The target is a carrier domain-containing protein from Streptomycetaceae.

Target sequence: MDQTDPRQGPPTDDRAWLLDACAAITDQPVDADANLFEQGLTSLGVVRLSGAIQRRHGLRLGAVDLHDHPTVTQLSALIADRKESGV

Starting nanobody, numbered sequentially along the chain: QVQLQESGGGLVQPGGSLRLSCAASGFTLGNFAMSWVRQAPGEGREWVSGISGAPGGTDYADSVKGRFTIARDNVKNTLYLLMDSLKSDDTAVYYCAKVLYWSPSSGDEEVGSWGQGTQVTVSS

The two are predicted to dock like this:
């Protein structure tokens, strides 16, 4: 649902936001379909990304979730699923 | 080494226009979220505008919507802020930033790098 400022583009896309966050955390461009841990995501990066997701979505995703869903595409889908179920 | 250098500020009358530039080196600017932030004398920093590194949109603080435009030139590796209809309340030092999130809708923005700033003064 697009309910934001009519003079700008659509509301921040969760996938685009996640790509931006991952690029900033890993300090490199990120391929949405490649493994984040092979693109520079470290243990510290997991903590930072989990915190960013919690602040944006209110979701508590941990290291197990990120290792089980290690691409931006997979993680984006997990976030969408968790938002629907409220977990 | 990441470096950002702002330029294009100056003294203008109300209603005037300016184009700010932020030249980036040490990284490809178009791959990362970027923002403009300003700080008026005696105040904290205020987010002005952001642009996504992924294919996506831009966003603006309510105080500047319709008057300011954020843009980038990937060939020159340069971020711009086009400012129109300037008001005295726009007087500030303007900084560009490489950021974790290009829109502070959650109130949370982590900035990785700052420039040294460029002064914009709007006075009648």
């Amino acid at each position: 649902m697009d309910q934001t400022d009519p003079r700008q583009g659509p509301p921040t896309d969760d996938r685009a936001w996640l790509l931006d966050a991952c690029a900033a955390i890993t300090d490199q461009p990120v391929d949405a379909d490649a493994n984040l841990f092979e693109q520079g995501l470290t243990s510290l990066g997991v903590v930072r990304l989990s915190g960013a997701i919690q602040r944006r979505h209110g979701l508590r995703l941990g290291a197990v979730d990120l290792h089980d869903h290690p691409t931006v595409t997979q993680l984006s889908a997990l976030i969408a699923d968790r938002k629907e179920s409220g977990v | 080494q990441v470096q950002l250098q702002e330029s294009g500020g100056g003294l203008v009358q109300p209603g005037g226009s300016l184009r700010l530039s932020c030249a980036a080196s040490g990284f490809t600017l178009g791959n990362f979220a970027m923002s403009w932030v300003r700080q008026a004398p005696g105040e904290g920093r205020e987010w002005v505008s952001g642009i996504s590194g992924a294919p996506g949109g831009t966003d603006y603080a309510d105080s500047v919507k319709g008057r300011f435009t954020i843009a980038r030139d990937n060939v020159k590796n340069t971020l711009y802020l086009l400012m129109d209809s300037l008001k005295s309340d726009d007087t500030a030092v303007y900084y560009c930033a490489k950021v974790l999130y290009w829109s502070p809708s959650s109130g949370d923005e982590e900035v990785g790098s700052w420039g040294q700033g460029t002064q914009v003064t709007v006075s009648s």

Every structure and binding outcome here is computed, and none is measured.

## Candidate 1: Y101→S

Binder Y101, in CDR3, rests against target W17. How does Y101→S compare in affinity with the parent sequence, the best design so far? It is predicted to match it closely, so the parent stays. The pose shifts and serine hydrogen-bonds to W17, perhaps making up for the lost ring packing.

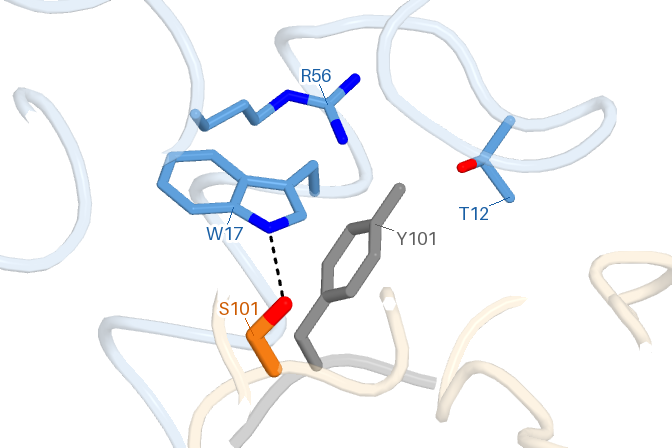
Y101→S, with the old side chain gray, the new one orange, and target T12, W17 and R56 blue. These views use one predicted model apiece and draw its polar contacts as dashes; some don't hold up in repeat predictions, and the text doesn't count them.

## Candidate 2: F32→V, S52→M, T58→L

Binder F32 lies against target A23, D27 and Q28, binder S52 hydrogen-bonds to target D20, and binder T58 has no lasting contact. Were the binder to carry F32→V, S52→M and T58→L, how would it fare? Worse than the parent sequence, by prediction. No reliable pose emerges. Losing the ring or the hydroxyl could be responsible, but the swaps cannot be separated.

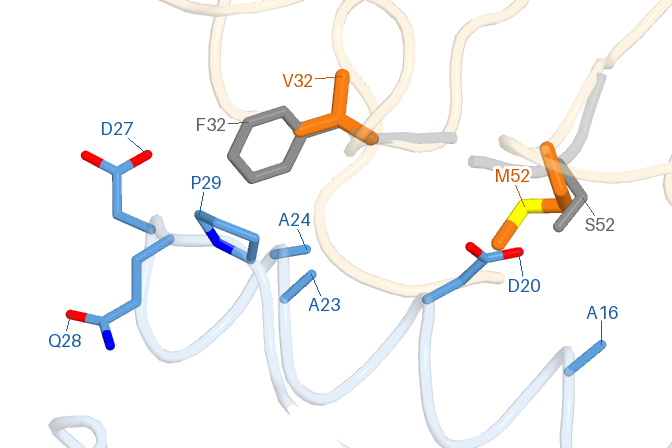
S52→M and F32→V laid onto the parent's pose, with target residues including D20, A23, D27 and Q28.

## Candidate 3: G112→V

Binder G112, in CDR3, makes no consistent contact with the target. Is G112→V neutral for binding? Yes, it is predicted to be about neutral, and the parent sequence is kept. The candidate's placement is too uncertain to say what valine touches.

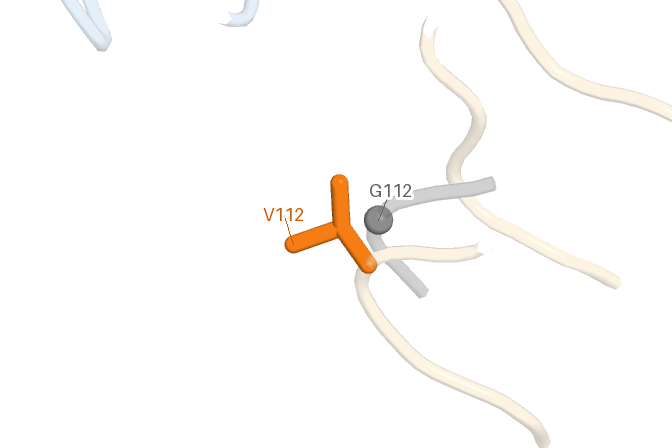
G112→V, with no target residue near enough to draw.

## Candidate 4: S52→G

Binder S52, in CDR2, hydrogen-bonds to target D20. How does S52→G measure up to the parent sequence? Its predicted affinity falls short, and its pose is unsettled. Glycine has no hydroxyl to offer the carboxylate and may also loosen the loop.

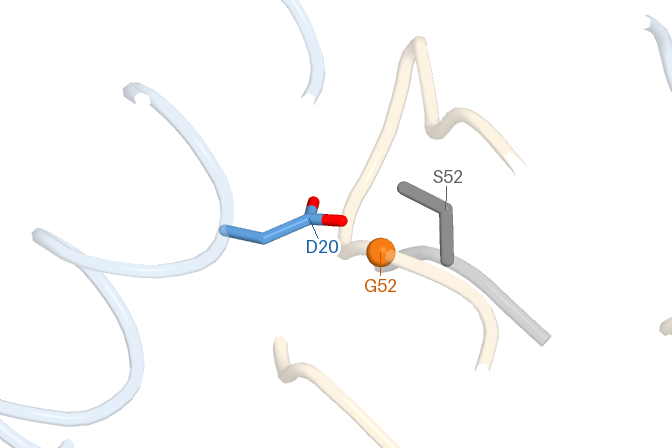
S52→G beside target D20.

## Candidate 5: F32→Y, S103→E, D108→G

Binder F32, in CDR1, covers target A23, D27 and Q28, while S103 and D108 in CDR3 have no regular partners. How would a binder with F32→Y, S103→E and D108→G fare? It is expected to bind less well than the parent sequence. Without a dependable pose, the contacts cannot explain the drop or tie it to one swap.

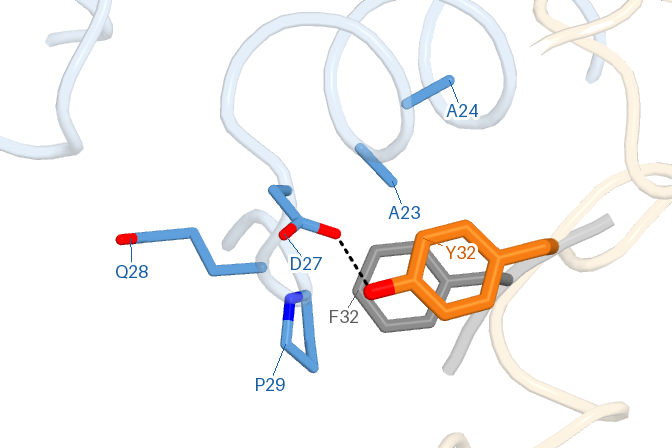
F32→Y with target A23, A24, D27, Q28 and P29.

## Candidate 6: F32→M, Y101→V, S106→Q

Binder F32 meets target A23, D27 and Q28, binder Y101 meets target W17, and binder S106 holds no stable contact. Are F32→M, Y101→V and S106→Q together neutral? No, they are predicted to be detrimental. The binding mode is unclear, though removing both aromatic rings plausibly costs packing surface.

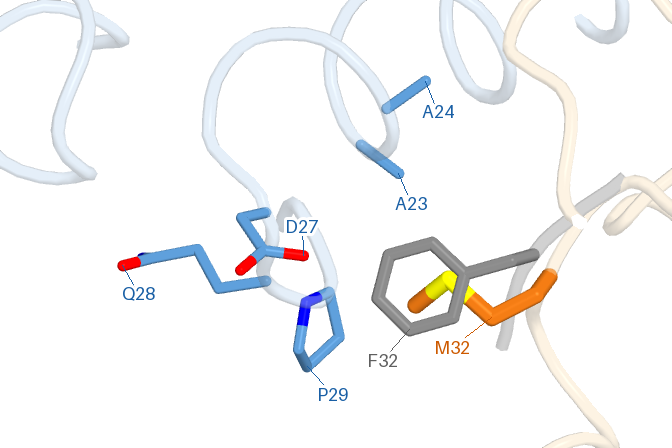
F32→M laid onto the parent's pose, near target A23, A24, D27, Q28 and P29.

## Candidate 7: F32→H

The ring of binder F32 sits on target A23, D27 and Q28. How does F32→H alone compare with the parent sequence? It falls short in computed affinity and cannot be placed with confidence. Histidine is smaller and more polar, so it may cover this patch less well.

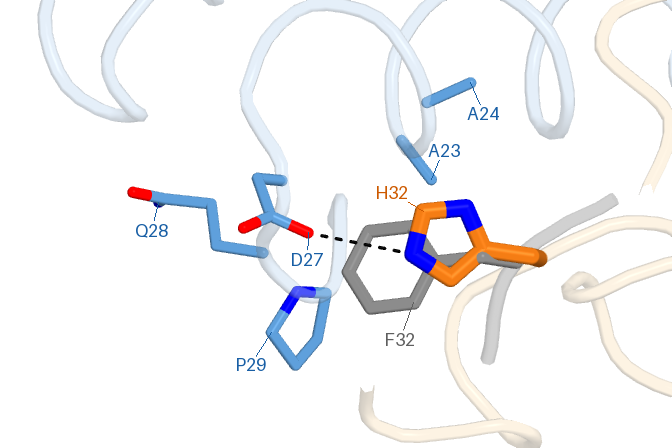
F32→H with target A23, A24, D27, Q28 and P29.

## Candidate 8: T58→E

Binder T58, in CDR2, has no persistent target partner. Were the binder to carry T58→E, how would it do? Worse than the parent sequence, the prediction says. The pose is uncertain and the contacts offer no explanation. One guess is that extra negative charge suits this acidic part of the target poorly.

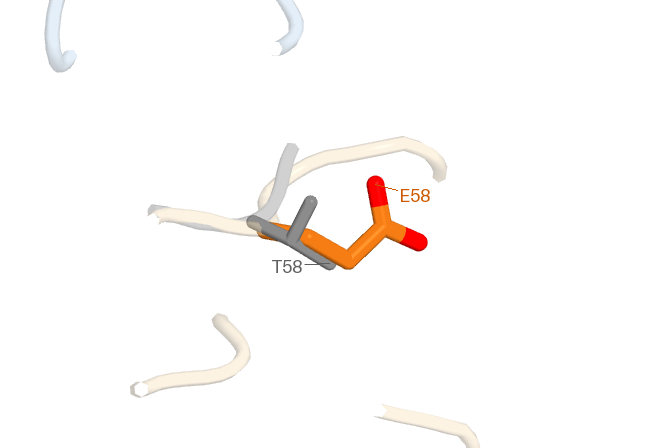
T58→E laid onto the parent's pose, with no target residue close enough to show.

## Candidate 9: A33→F, G53→R, S103→D

Binder A33 touches target D20, binder G53 hydrogen-bonds to it through the backbone, and binder S103 has no settled contact. Is the combination of A33→F, G53→R and S103→D neutral? No, it harms predicted binding. No trustworthy pose results. Large side chains may crowd D20, although no swap is tested alone.

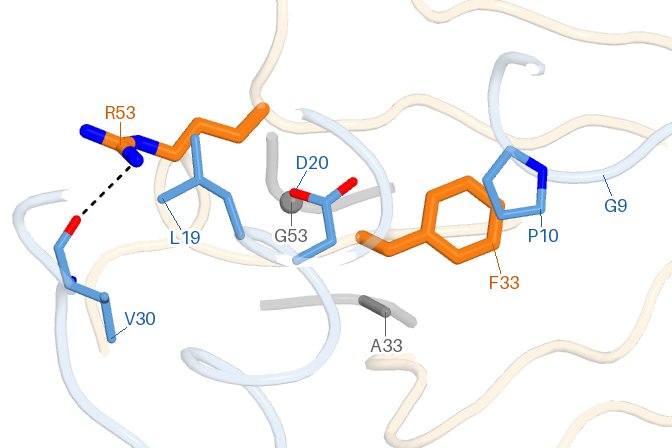
A33→F and G53→R with target G9, P10, L19, D20 and V30.

## Candidate 10: A33→K, G53→H, E110→S

Binder A33 and G53 both meet target D20, while binder E110 has no steady partner. Where do A33→K, G53→H and E110→S leave affinity relative to the parent sequence? Predicted affinity is lower, and the placement is again doubtful. Even a lysine that might pair with D20 brings no net benefit in this combination, which suggests that space here is tight.

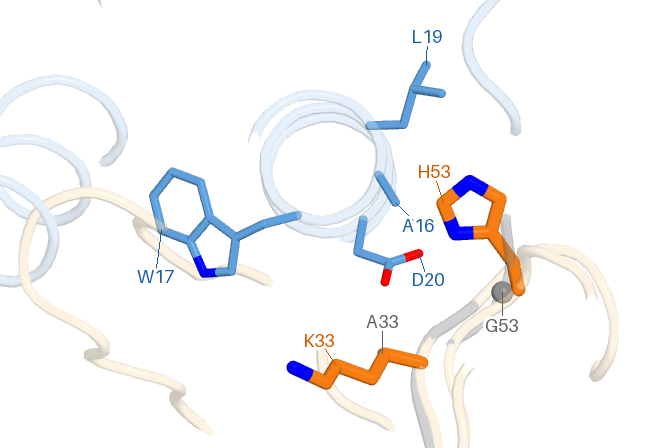
G53→H and A33→K laid onto the parent's pose, with target A16, W17, L19 and D20.

## Candidate 11: F32→Y, P55→N, S103→D

Binder F32 rests on target A23, D27 and Q28, binder P55 grazes target A16, and binder S103 lacks a regular contact. How would the binder fare with F32→Y, P55→N and S103→D? Far better, by prediction, and this candidate becomes the parent sequence.

Binder Y32 packs against target A23, A24 and D27 and hydrogen-bonds to the backbone of target D27 and Q28. Binder N55 only brushes target A16, as binder D103 does target R56. Tyrosine's hydroxyl is a plausible contributor, since it anchors the ring to backbone groups. Still, no swap is isolated, and both F32→Y and S103→D also appear in candidates that fare worse.

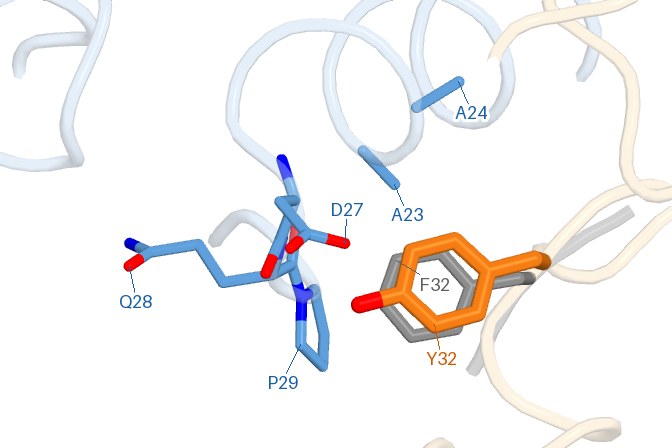
F32→Y among target A23, A24, D27, Q28 and P29.

## Candidate 12: E109→Y

In the new parent sequence, binder E109 in CDR3 forms a salt bridge with target R55. How does E109→Y compare? It outperforms the parent in predicted affinity and is carried forward.

Tyrosine itself hardly reaches target R55, but the pose shifts. Binder D108 takes up the salt bridge, binder D103 settles against target R56, and binder D59 hydrogen-bonds to target T12. The gain probably comes from this rearrangement more than from the ring's own contact.

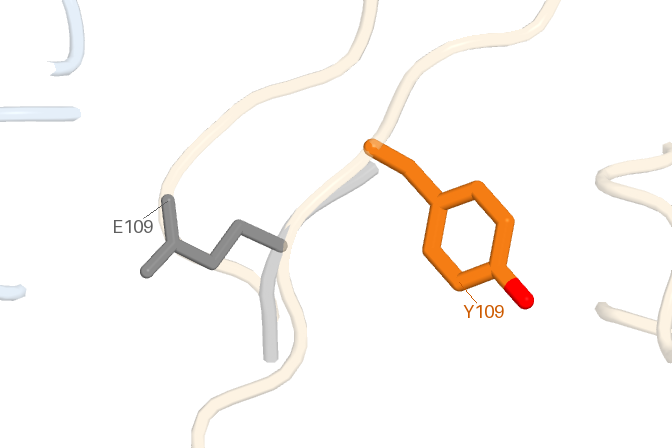
E109→Y, with the old binder laid onto the new pose and no target residue near enough to draw.

## Candidate 13: N55→R

Binder N55, in CDR2, lightly touches target D13 and A16. Were the binder to carry N55→R, how would it fare? It is expected to do worse than the parent sequence. The arginine packs against target A16, but binder A54 loses its own contact there. The long side chain may displace a neighbour that fits better.

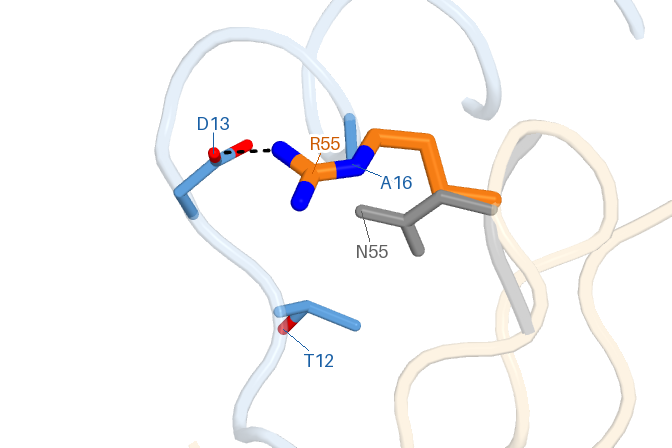
Binder N55→R near target T12, D13 and A16.

## Candidate 14: Y32→F, S52→R, Y109→F

Binder Y32 lies on target A23, D27 and Q28, with hydrogen bonds to the D27 and Q28 backbone. Binder S52 hydrogen-bonds to target D20, and binder Y109 skims target R55. Are Y32→F, S52→R and Y109→F neutral as a set? No, they are predicted to be severely detrimental, and no clear pose remains. Each swap removes a hydroxyl and arginine adds bulk, so lost hydrogen bonds and crowding may both contribute.

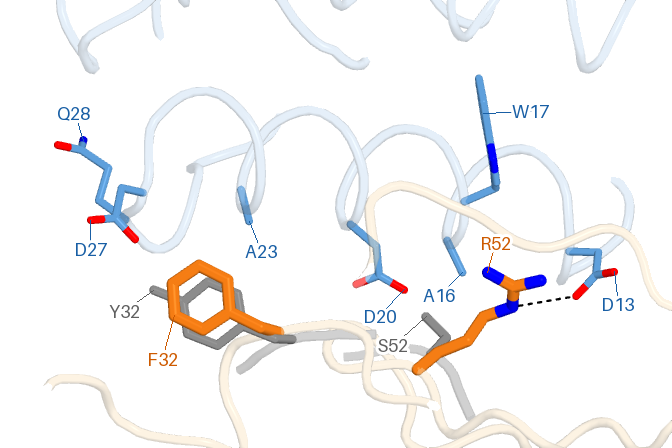
Y32→F and S52→R with target residues including D13, D20, A23, D27 and Q28.

## Candidate 15: G112→V

Binder G112 still has no consistent target contact. How does G112→V compare with the current parent sequence? It comes out ahead in predicted affinity and is kept.

Valine makes only glancing contact with target A24 and R48, while binder L100 gains packing against target A21. Replacing flexible glycine may steady CDR3 against the helix. The same swap is about neutral in candidate 3, so its value appears to depend on the surrounding sequence.

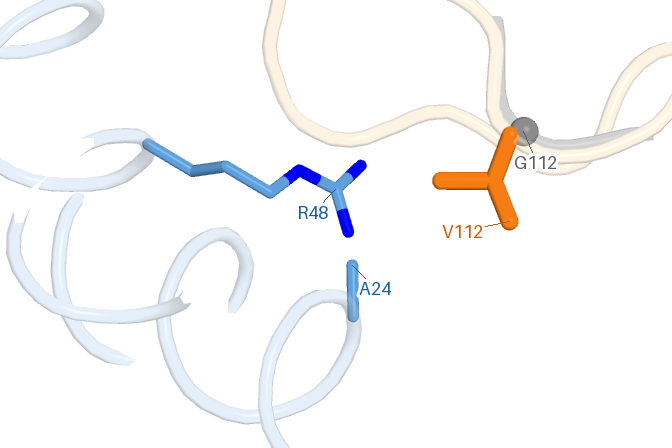
G112→V with target A24 and R48.

## Candidate 16: D108→Y

Binder D108, in CDR3, forms a salt bridge with target R55. How would a binder carrying D108→Y fare? Worse than the parent sequence, as modelled. Tyrosine hydrogen-bonds to target R55 and lies against it, but binder E110 loses its own salt bridge to that arginine, and binder D103 loses its packing on target R56. A neutral ring seems a poor substitute for charge pairing at this position.

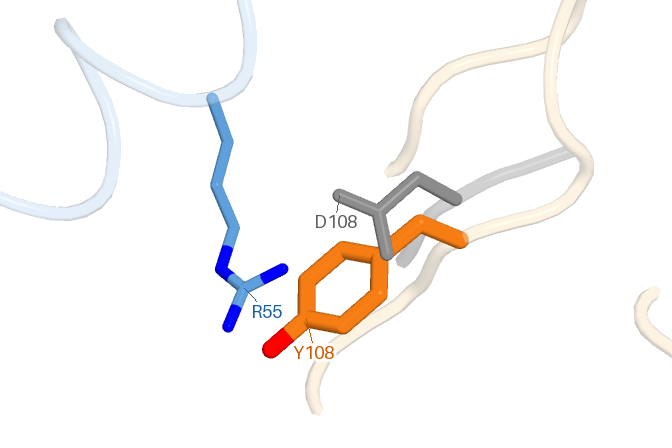
D108→Y beside target R55.

## Candidate 17: S52→R

Binder S52 keeps its hydrogen bond to target D20 in the parent sequence. Is S52→R alone neutral for binding? No, the predicted loss is large, and the parent stays.

Arginine forms a salt bridge with target D13 in place of the bond to D20. Binder Y32 gains contact with target A24, but binder L100 loses it, and binder D103 no longer packs against target R56. Together with S52→G, this suggests that the position needs a short hydrogen-bonding side chain. This swap could also account for much of the drop in candidate 14.

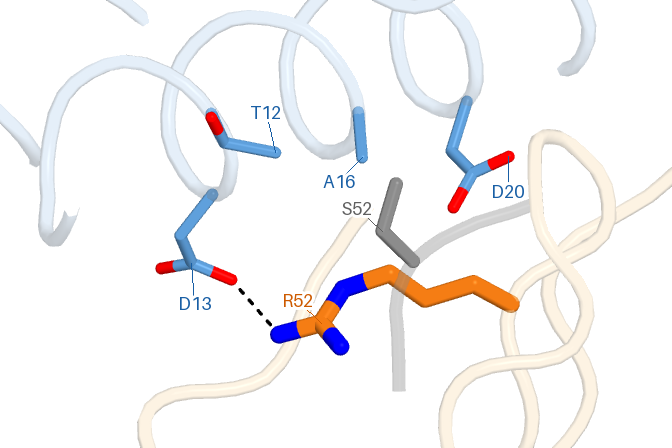
S52→R with target T12, D13, A16 and D20.

## What the target asks of a binder

Candidate 15 is the best design overall, with far better predicted binding than the start. It carries F32→Y, P55→N, S103→D, E109→Y and G112→V, and its interface is modelled with confidence.

Final sequence: QVQLQESGGGLVQPGGSLRLSCAASGFTLGNYAMSWVRQAPGEGREWVSGISGANGGTDYADSVKGRFTIARDNVKNTLYLLMDSLKSDDTAVYYCAKVLYWDPSSGDYEVVSWGQGTQVTVSS

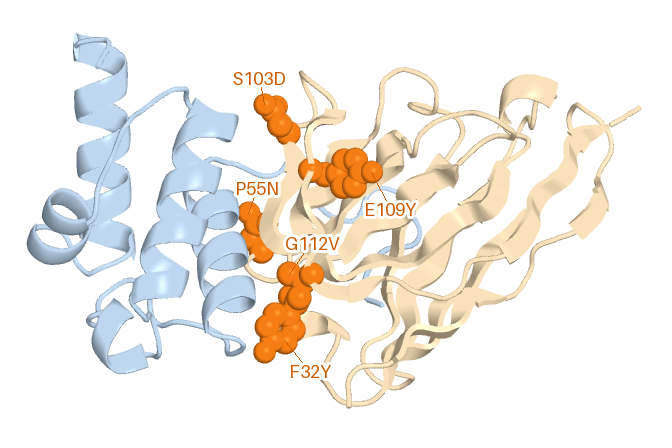
The whole final complex, with the target pale blue, the binder pale orange, and side chains that differ from the start as orange spheres.

Around target D20, the predictions favor small binder residues: A33 for close packing, S52 for a short hydrogen bond, and G53 and A54 for backbone hydrogen bonds. At binder position 32 they favor tyrosine, at least alongside N55 and D103, with its ring on target A23 and D27 and its hydroxyl available to the D27 and Q28 backbone. Nearby, binder K98 pairs with target D27 and binder N31 rests on target P29.

In CDR3, they favor a hydrophobic L100 against target A21, A24 and I25. Binder Y101 spans target W17, A52 and R55, although serine does about as well there in the starting sequence. Acidic side chains suit the target's arginines, with binder D108 and E110 at target R55 and binder D103 at target R56. Binder Y109 and V112 appear to help indirectly, by positioning other residues.

The predictions argue against glycine or arginine at binder position 52, histidine at 32, arginine at 55, glutamate at 58 and tyrosine at 108. Bulky residues at 33 and 53 also look unfavorable, though they are tested only in combinations. Above all, the predictions favor preserving the close fit around target D20 and the charge pairing at target R55 over adding a contact that disturbs them.